Editing a minibinder against a Collinsella thermal regulator

The target is the lineage-specific thermal regulator protein from Collinsella, possibly just one domain of it. The site is mostly helical, with an adjoining loop and strands.

Target sequence: MTPSQMLKGVLEGCVLALIGRGETYGYELVGALAACGLPGIAEGTLYPLLMRLEKKGFIASVYRESEVGPRRKYYRITEAGAEEVASFAEEFANLSIVVERALGASQADASNAPEAPGVNDRSEMEGHHA

Starting binder, 93 residues: MIKRMSLKLFREGKTLYADAEIETPEGKIKAKNIAVVYRKEKNKIFIFIPYGILWIERRPLKNGRAVQEVNYQGKRYRVEITKDRIDLELLED

Every structure and outcome here is a model's prediction, untested at the bench. Edited positions always belong to the binder.

Design 1. T15Y and Y17W enlarge two residues on strand 2 of the starting binder, which has no reliable placement to read contacts from. What the pair does to predicted binding is weaken it. The variant cannot be placed either, so contacts offer no explanation.

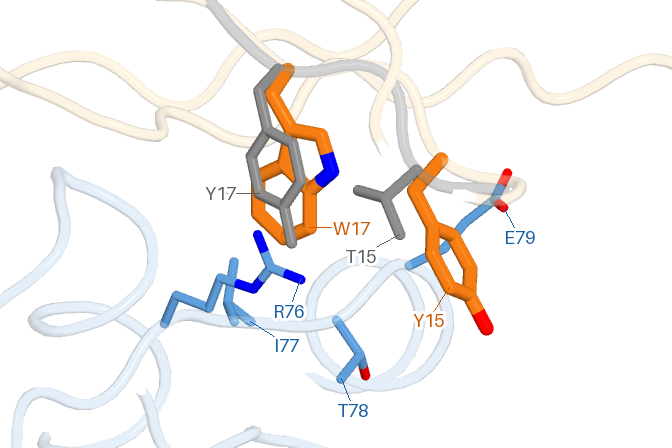
T15Y and Y17W near target Arg76 to Glu79, with the old binder laid onto the new pose, old side chains gray, new ones orange and target residues blue. Dashes in these pictures mark polar contacts in a single prediction; the text goes by what most predictions agree on, which may be fewer bonds.

Design 2. R39M and I56F change strands 4 and 6 of the same unplaced start. Binding is computed for the pair, which neither helps nor hurts appreciably. Met39 rests against target Glu83 and Ala86, while Phe56 finds no lasting partner. The start remains the current lead.

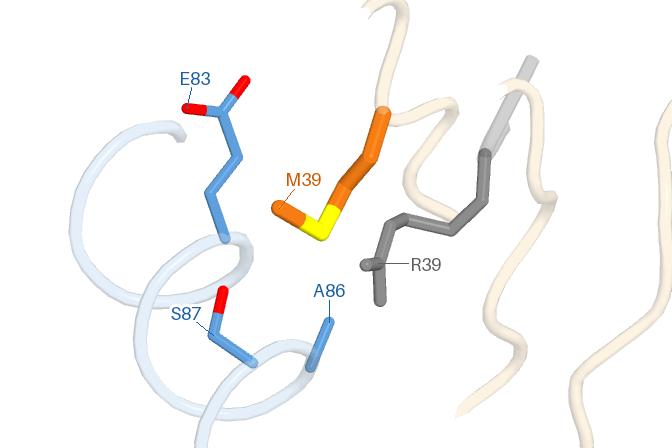
R39M beside target Glu83, Ala86 and Ser87.

Design 3. F46V and F48I replace two strand 5 aromatics whose contacts are unknown. Were the binder to take on both, the predicted result would be better binding, so this becomes the current lead. Ile48 nestles against target Gly20, Arg21, Ala82 and Val85, and Val46 grazes Ala86. Smaller side chains may let the sheet approach the helices, though neither edit is tested alone.

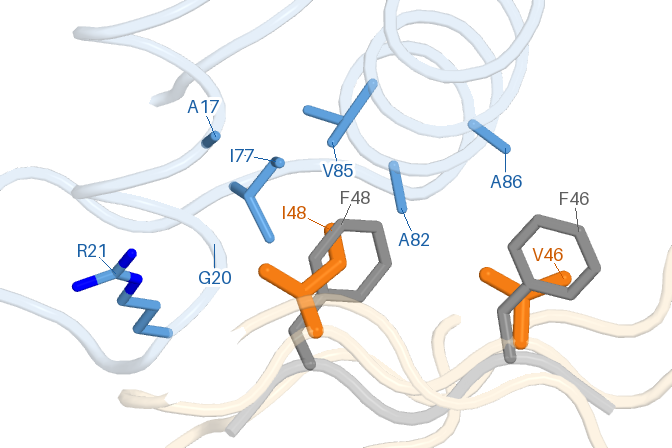
F46V and F48I with target Gly20, Arg21, Ala82, Val85 and Ala86.

Design 4. I34Q changes a loop residue lying against target Arg21, and R39K replaces an arginine that contacts target Ala86 and salt-bridges Glu90. What they do to modelled binding is weaken it. The binder loses its defined placement, perhaps through lost hydrophobic contact, lysine's shorter reach, or both.

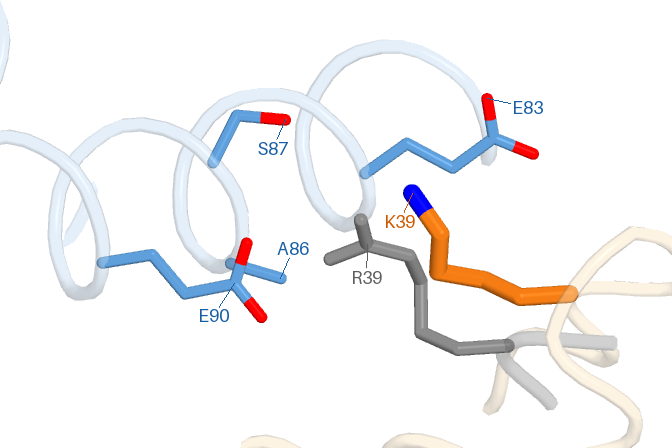
R39K near target Glu83, Ala86, Ser87 and Glu90.

Design 5. T15S trims a threonine that brushes target Glu79, and V36I enlarges a valine with no consistent target contact. Binding is modelled for the pair, which helps, and both are kept. Ser15 now sits against Glu79 and hydrogen-bonds to it, while Ile36 still lacks a steady partner. The bond may contribute, but the effects cannot be separated.

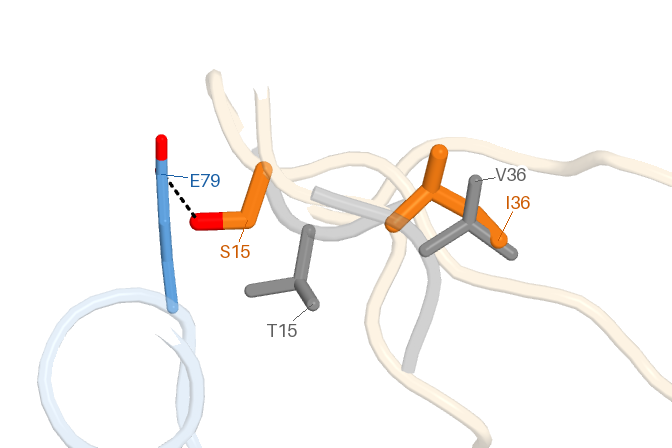
T15S and V36I with target Glu79.

Design 6. I48W puts an indole where isoleucine meets target Gly20, Arg21, Ala82 and Val85. Were the binder to take it on, the expected result would be a large loss of binding. No dependable pose remains, suggesting that tryptophan is too bulky for this patch.

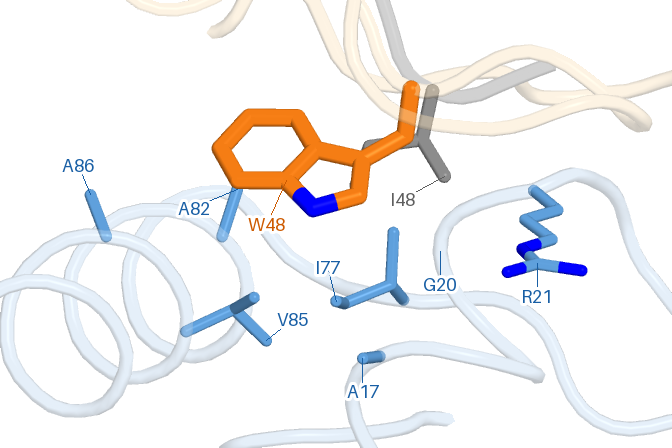
I48W among target Gly20, Arg21, Ala82 and Val85.

Design 7. V37F enlarges a valine touching target Ala82 and Glu83, while I48E puts a charge against that same Gly20 and Val85 patch. What they do to predicted binding is weaken it sharply. The pose becomes uncertain, with crowding at 37 and a buried carboxylate at 48 both plausible causes.

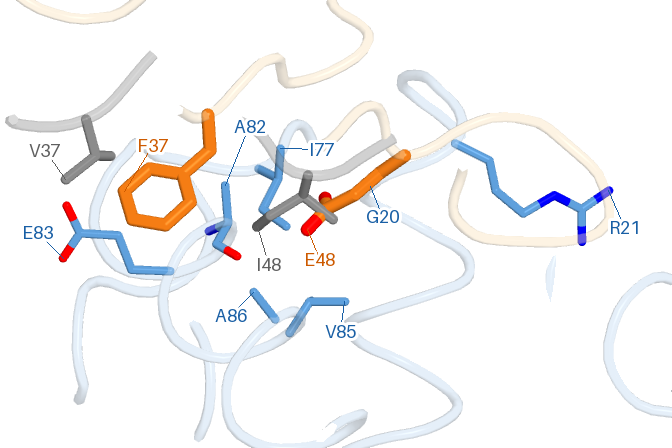
V37F and I48E with target Gly20, Arg21, Ala82, Glu83 and Val85.

Design 8. I53P changes a strand 6 residue that only skims target Val85 and Ala89. Binding is computed for the edit, which hurts it badly. Pro53 still grazes Ala89, but binder Ile48 loses target Ala82. Proline lacks a backbone NH and probably distorts the sheet supporting Ile48.

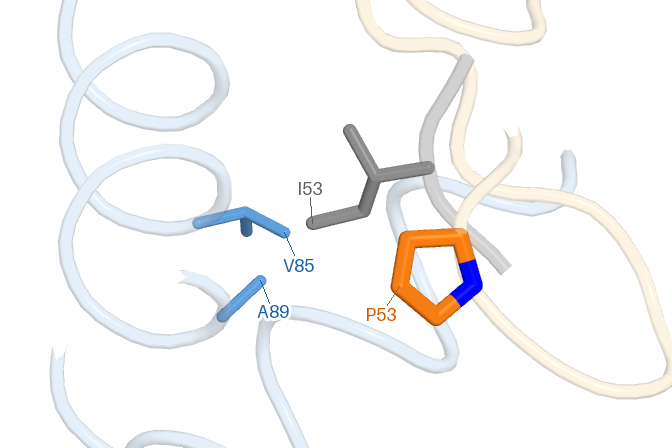
I53P beside target Val85 and Ala89.

Design 9. A35G removes the methyl from a loop alanine in faint contact with target Ile77, Thr78 and Ala82. Were the binder to adopt it, predicted binding would improve, and it joins the current lead. Gly35 makes a backbone-to-backbone hydrogen bond with target Gly20. Binder Val37 gains target Glu79 and binder Arg39 gains Glu83, although the Ser15 hydrogen bond goes. Glycine likely lets the loop settle closer.

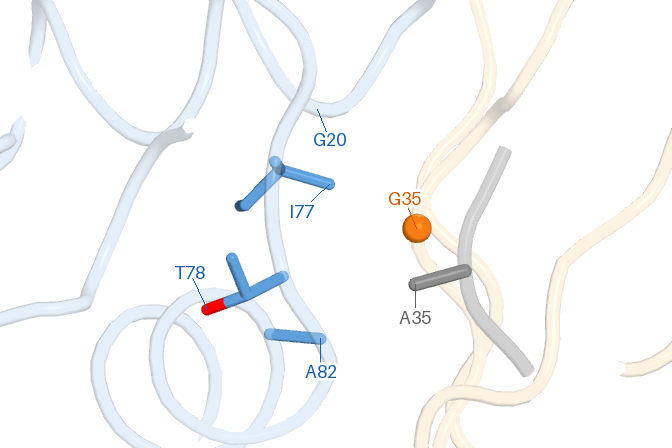
A35G with target Gly20, Ile77, Thr78 and Ala82.

Design 10. I36V shortens an isoleucine that now lightly touches target Glu79 and Ala82. What this reversal does to computed binding is weaken it. Val36 has no steady contact, the pose shifts, and binder Lys32, Ile34 and Val37 lose their packing against target Glu23, Arg21 and Glu79, respectively. The extra carbon seems to help position the binder.

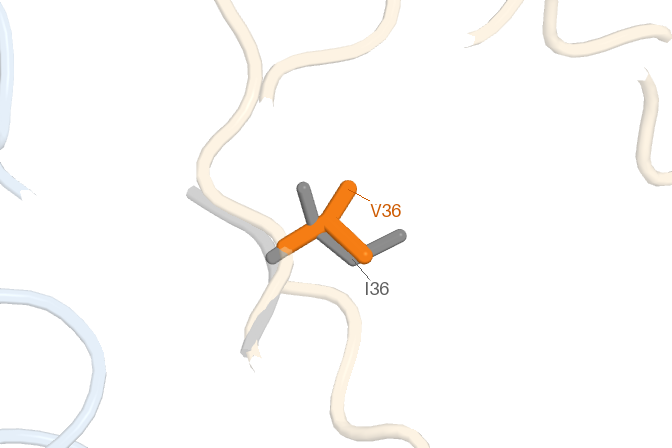
I36V, with no target residue near enough to draw.

Design 11. V37N puts an amide where valine lies against target Glu79, Ala82 and Glu83. Binding is modelled for the edit, which hurts it greatly. The binder has no reliable placement, probably because asparagine matches the alanine methyl and the glutamates' carbon stems poorly.

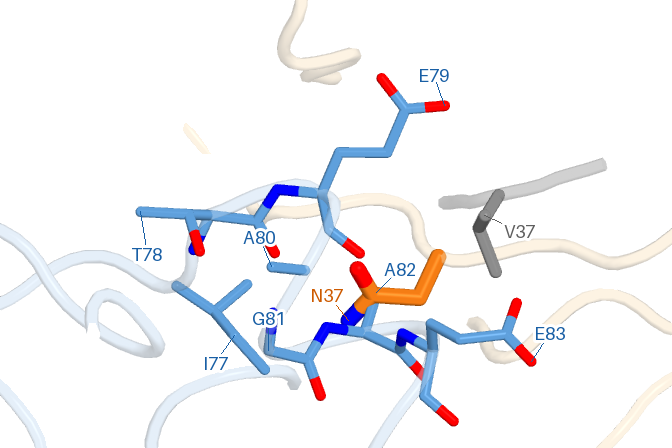
V37N laid onto the earlier pose, near target Glu79, Ala82 and Glu83.

Design 12. K42N replaces a loop lysine salt-bridged to target Glu90, and I48H replaces the isoleucine on target Gly20, Arg21, Ala82 and Val85. Were the binder to take on both, predicted binding would fall steeply. Asn42 hydrogen-bonds to Glu90, His48 misses Arg21, and the shifted pose separates binder Ile34 from Arg21 and Val37 from target Glu79. Lost charge pairing and a polar ring at 48 could each contribute.

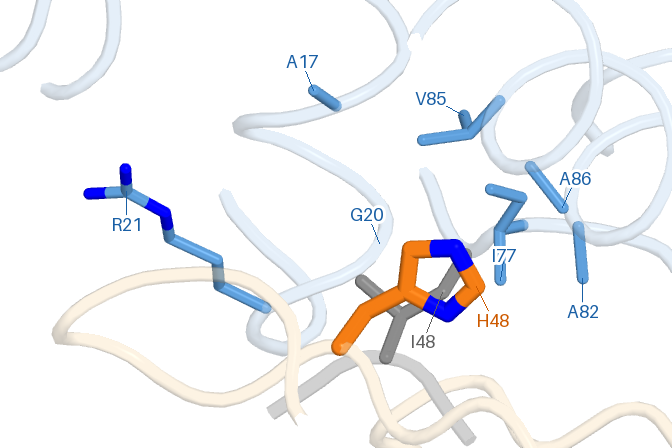
I48H among target Gly20, Arg21, Ala82 and Val85.

Design 13. Y17M replaces a tyrosine that leans on target Arg76 and hydrogen-bonds to the Ile77 backbone, while Y72F changes a strand 7 residue without a regular target partner. What they do to predicted binding is strengthen it, and both are carried forward. Met17 merely brushes Arg76 and Phe72 remains unengaged, so the contacts do not explain the gain.

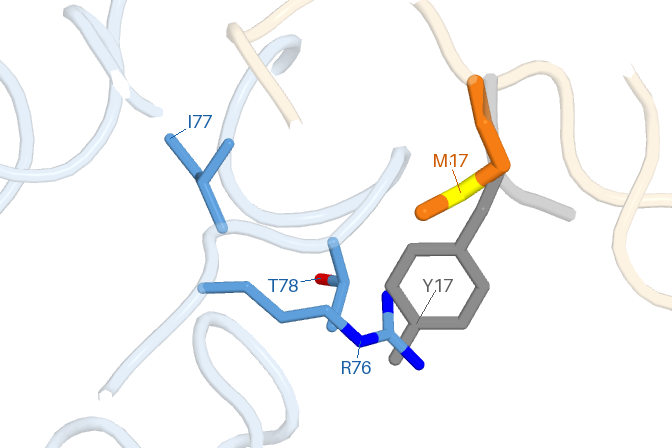
Y17M beside target Arg76, Ile77 and Thr78.

Design 14. P50Q changes a loop proline resting on target Arg21. Binding is computed for the edit, which leaves it about the same, and the current lead stands. Gln50 makes only glancing contact with Arg21, suggesting that close packing here is dispensable.

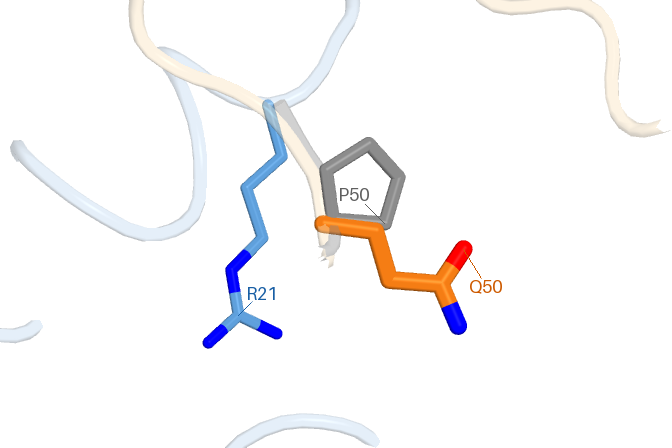
P50Q beside target Arg21.

Design 15. N33G removes a side chain that hydrogen-bonds to target Glu23 and lies against Arg76, while I36V trims the residue skimming target Glu79 and Ala82. Were the binder to adopt both, the modelled result would be much poorer binding. Gly33 makes only faint contacts and Val36 no steady ones. Binder Ser15 and Pro50 gain hydrogen bonds to the target, but Val37 loses target Glu79 and Arg39 its bond to target Ser87. Since I36V alone costs less, losing Asn33 probably adds to the damage.

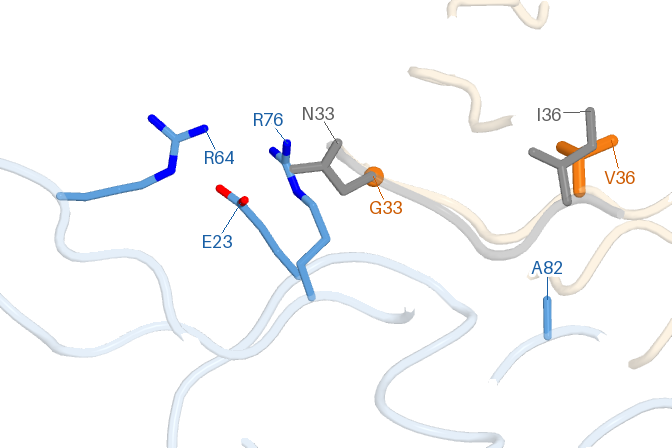
N33G and I36V with target Glu23, Arg64, Arg76 and Ala82.

Design 16. V37E puts an acid where valine meets target Glu79, Ala82 and Glu83. What it does to expected binding is weaken it severely. No trustworthy pose emerges. Repulsion from the glutamates is plausible, but neutral asparagine also fares badly, so losing the nonpolar fit may be enough.

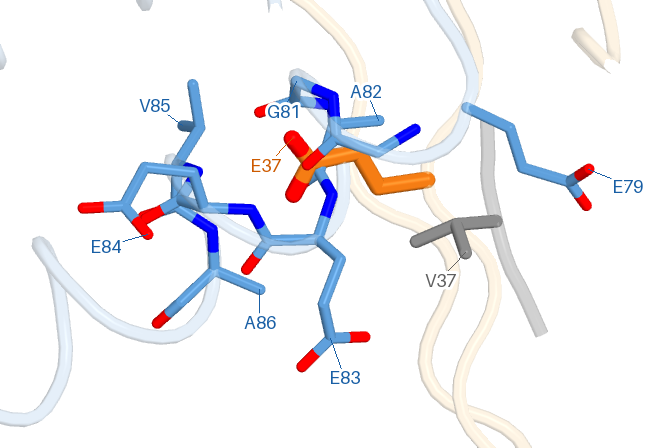
V37E laid onto the earlier pose, near target Glu79, Ala82 and Glu83.

Design 17. K32E reverses the charge of a lysine that lies against target Glu23, bonds to its backbone and sits near the like-charged target Arg64. G35I replaces the glycine bonded to target Gly20. Binding is modelled for the pair, which hurts it. Glu32 has no lasting contact, Ile35 meets target Thr78, Glu79 and Ala82, and the pose shifts. Binder Ser15 and Arg39 gain contacts, but Glu12 loses target Arg76 and Asn33 loses both Glu23 and Arg76. Bulk at 35 or repulsion from Glu23 may displace the loop.

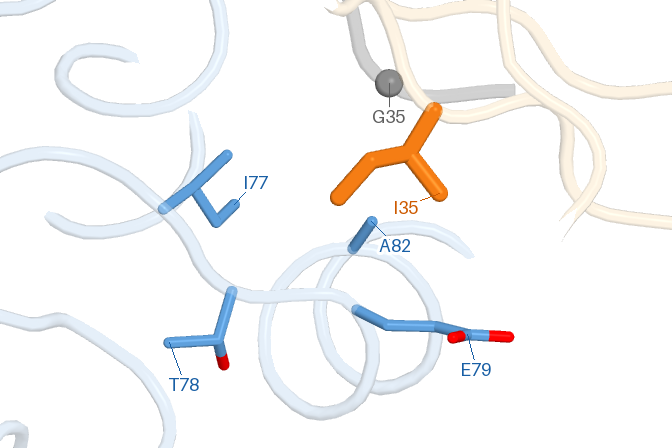
G35I near target Thr78, Glu79 and Ala82, with the old binder laid onto the new pose.

The best overall is design 13, carrying T15S, Y17M, A35G, V36I, F46V, F48I and Y72F. It is predicted to bind far better than the start, with a confidently modelled interface.

Final sequence: MIKRMSLKLFREGKSLMADAEIETPEGKIKAKNIGIVYRKEKNKIVIIIPYGILWIERRPLKNGRAVQEVNFQGKRYRVEITKDRIDLELLED

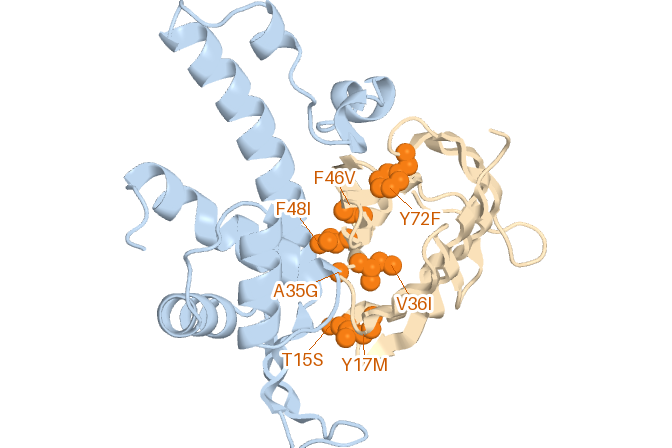
The final complex, with the target pale blue, the binder pale orange and side chains that differ from the start as orange spheres.

For this target, the predictions favor compact aliphatic side chains at the centre: binder Ile48 against target Gly20, Arg21, Ala82 and Val85, and binder Val37 against target Glu79, Ala82 and Glu83, with Ile36 apparently in support. They also favor a close-fitting loop, with binder Gly35 and Lys32 bonding to the target backbone, Asn33 to target Glu23, and Ile34 lying on target Arg21. Around the rim, the best model pairs opposite charges: binder Arg39 with target Glu83 and Glu90, binder Lys42 with Glu90, and binder Glu12 with target Arg76, though none is shown to be essential alone. The predictions argue against bulky or polar residues at 48, polar ones at 37, shortening 36, and proline in the strand at 53.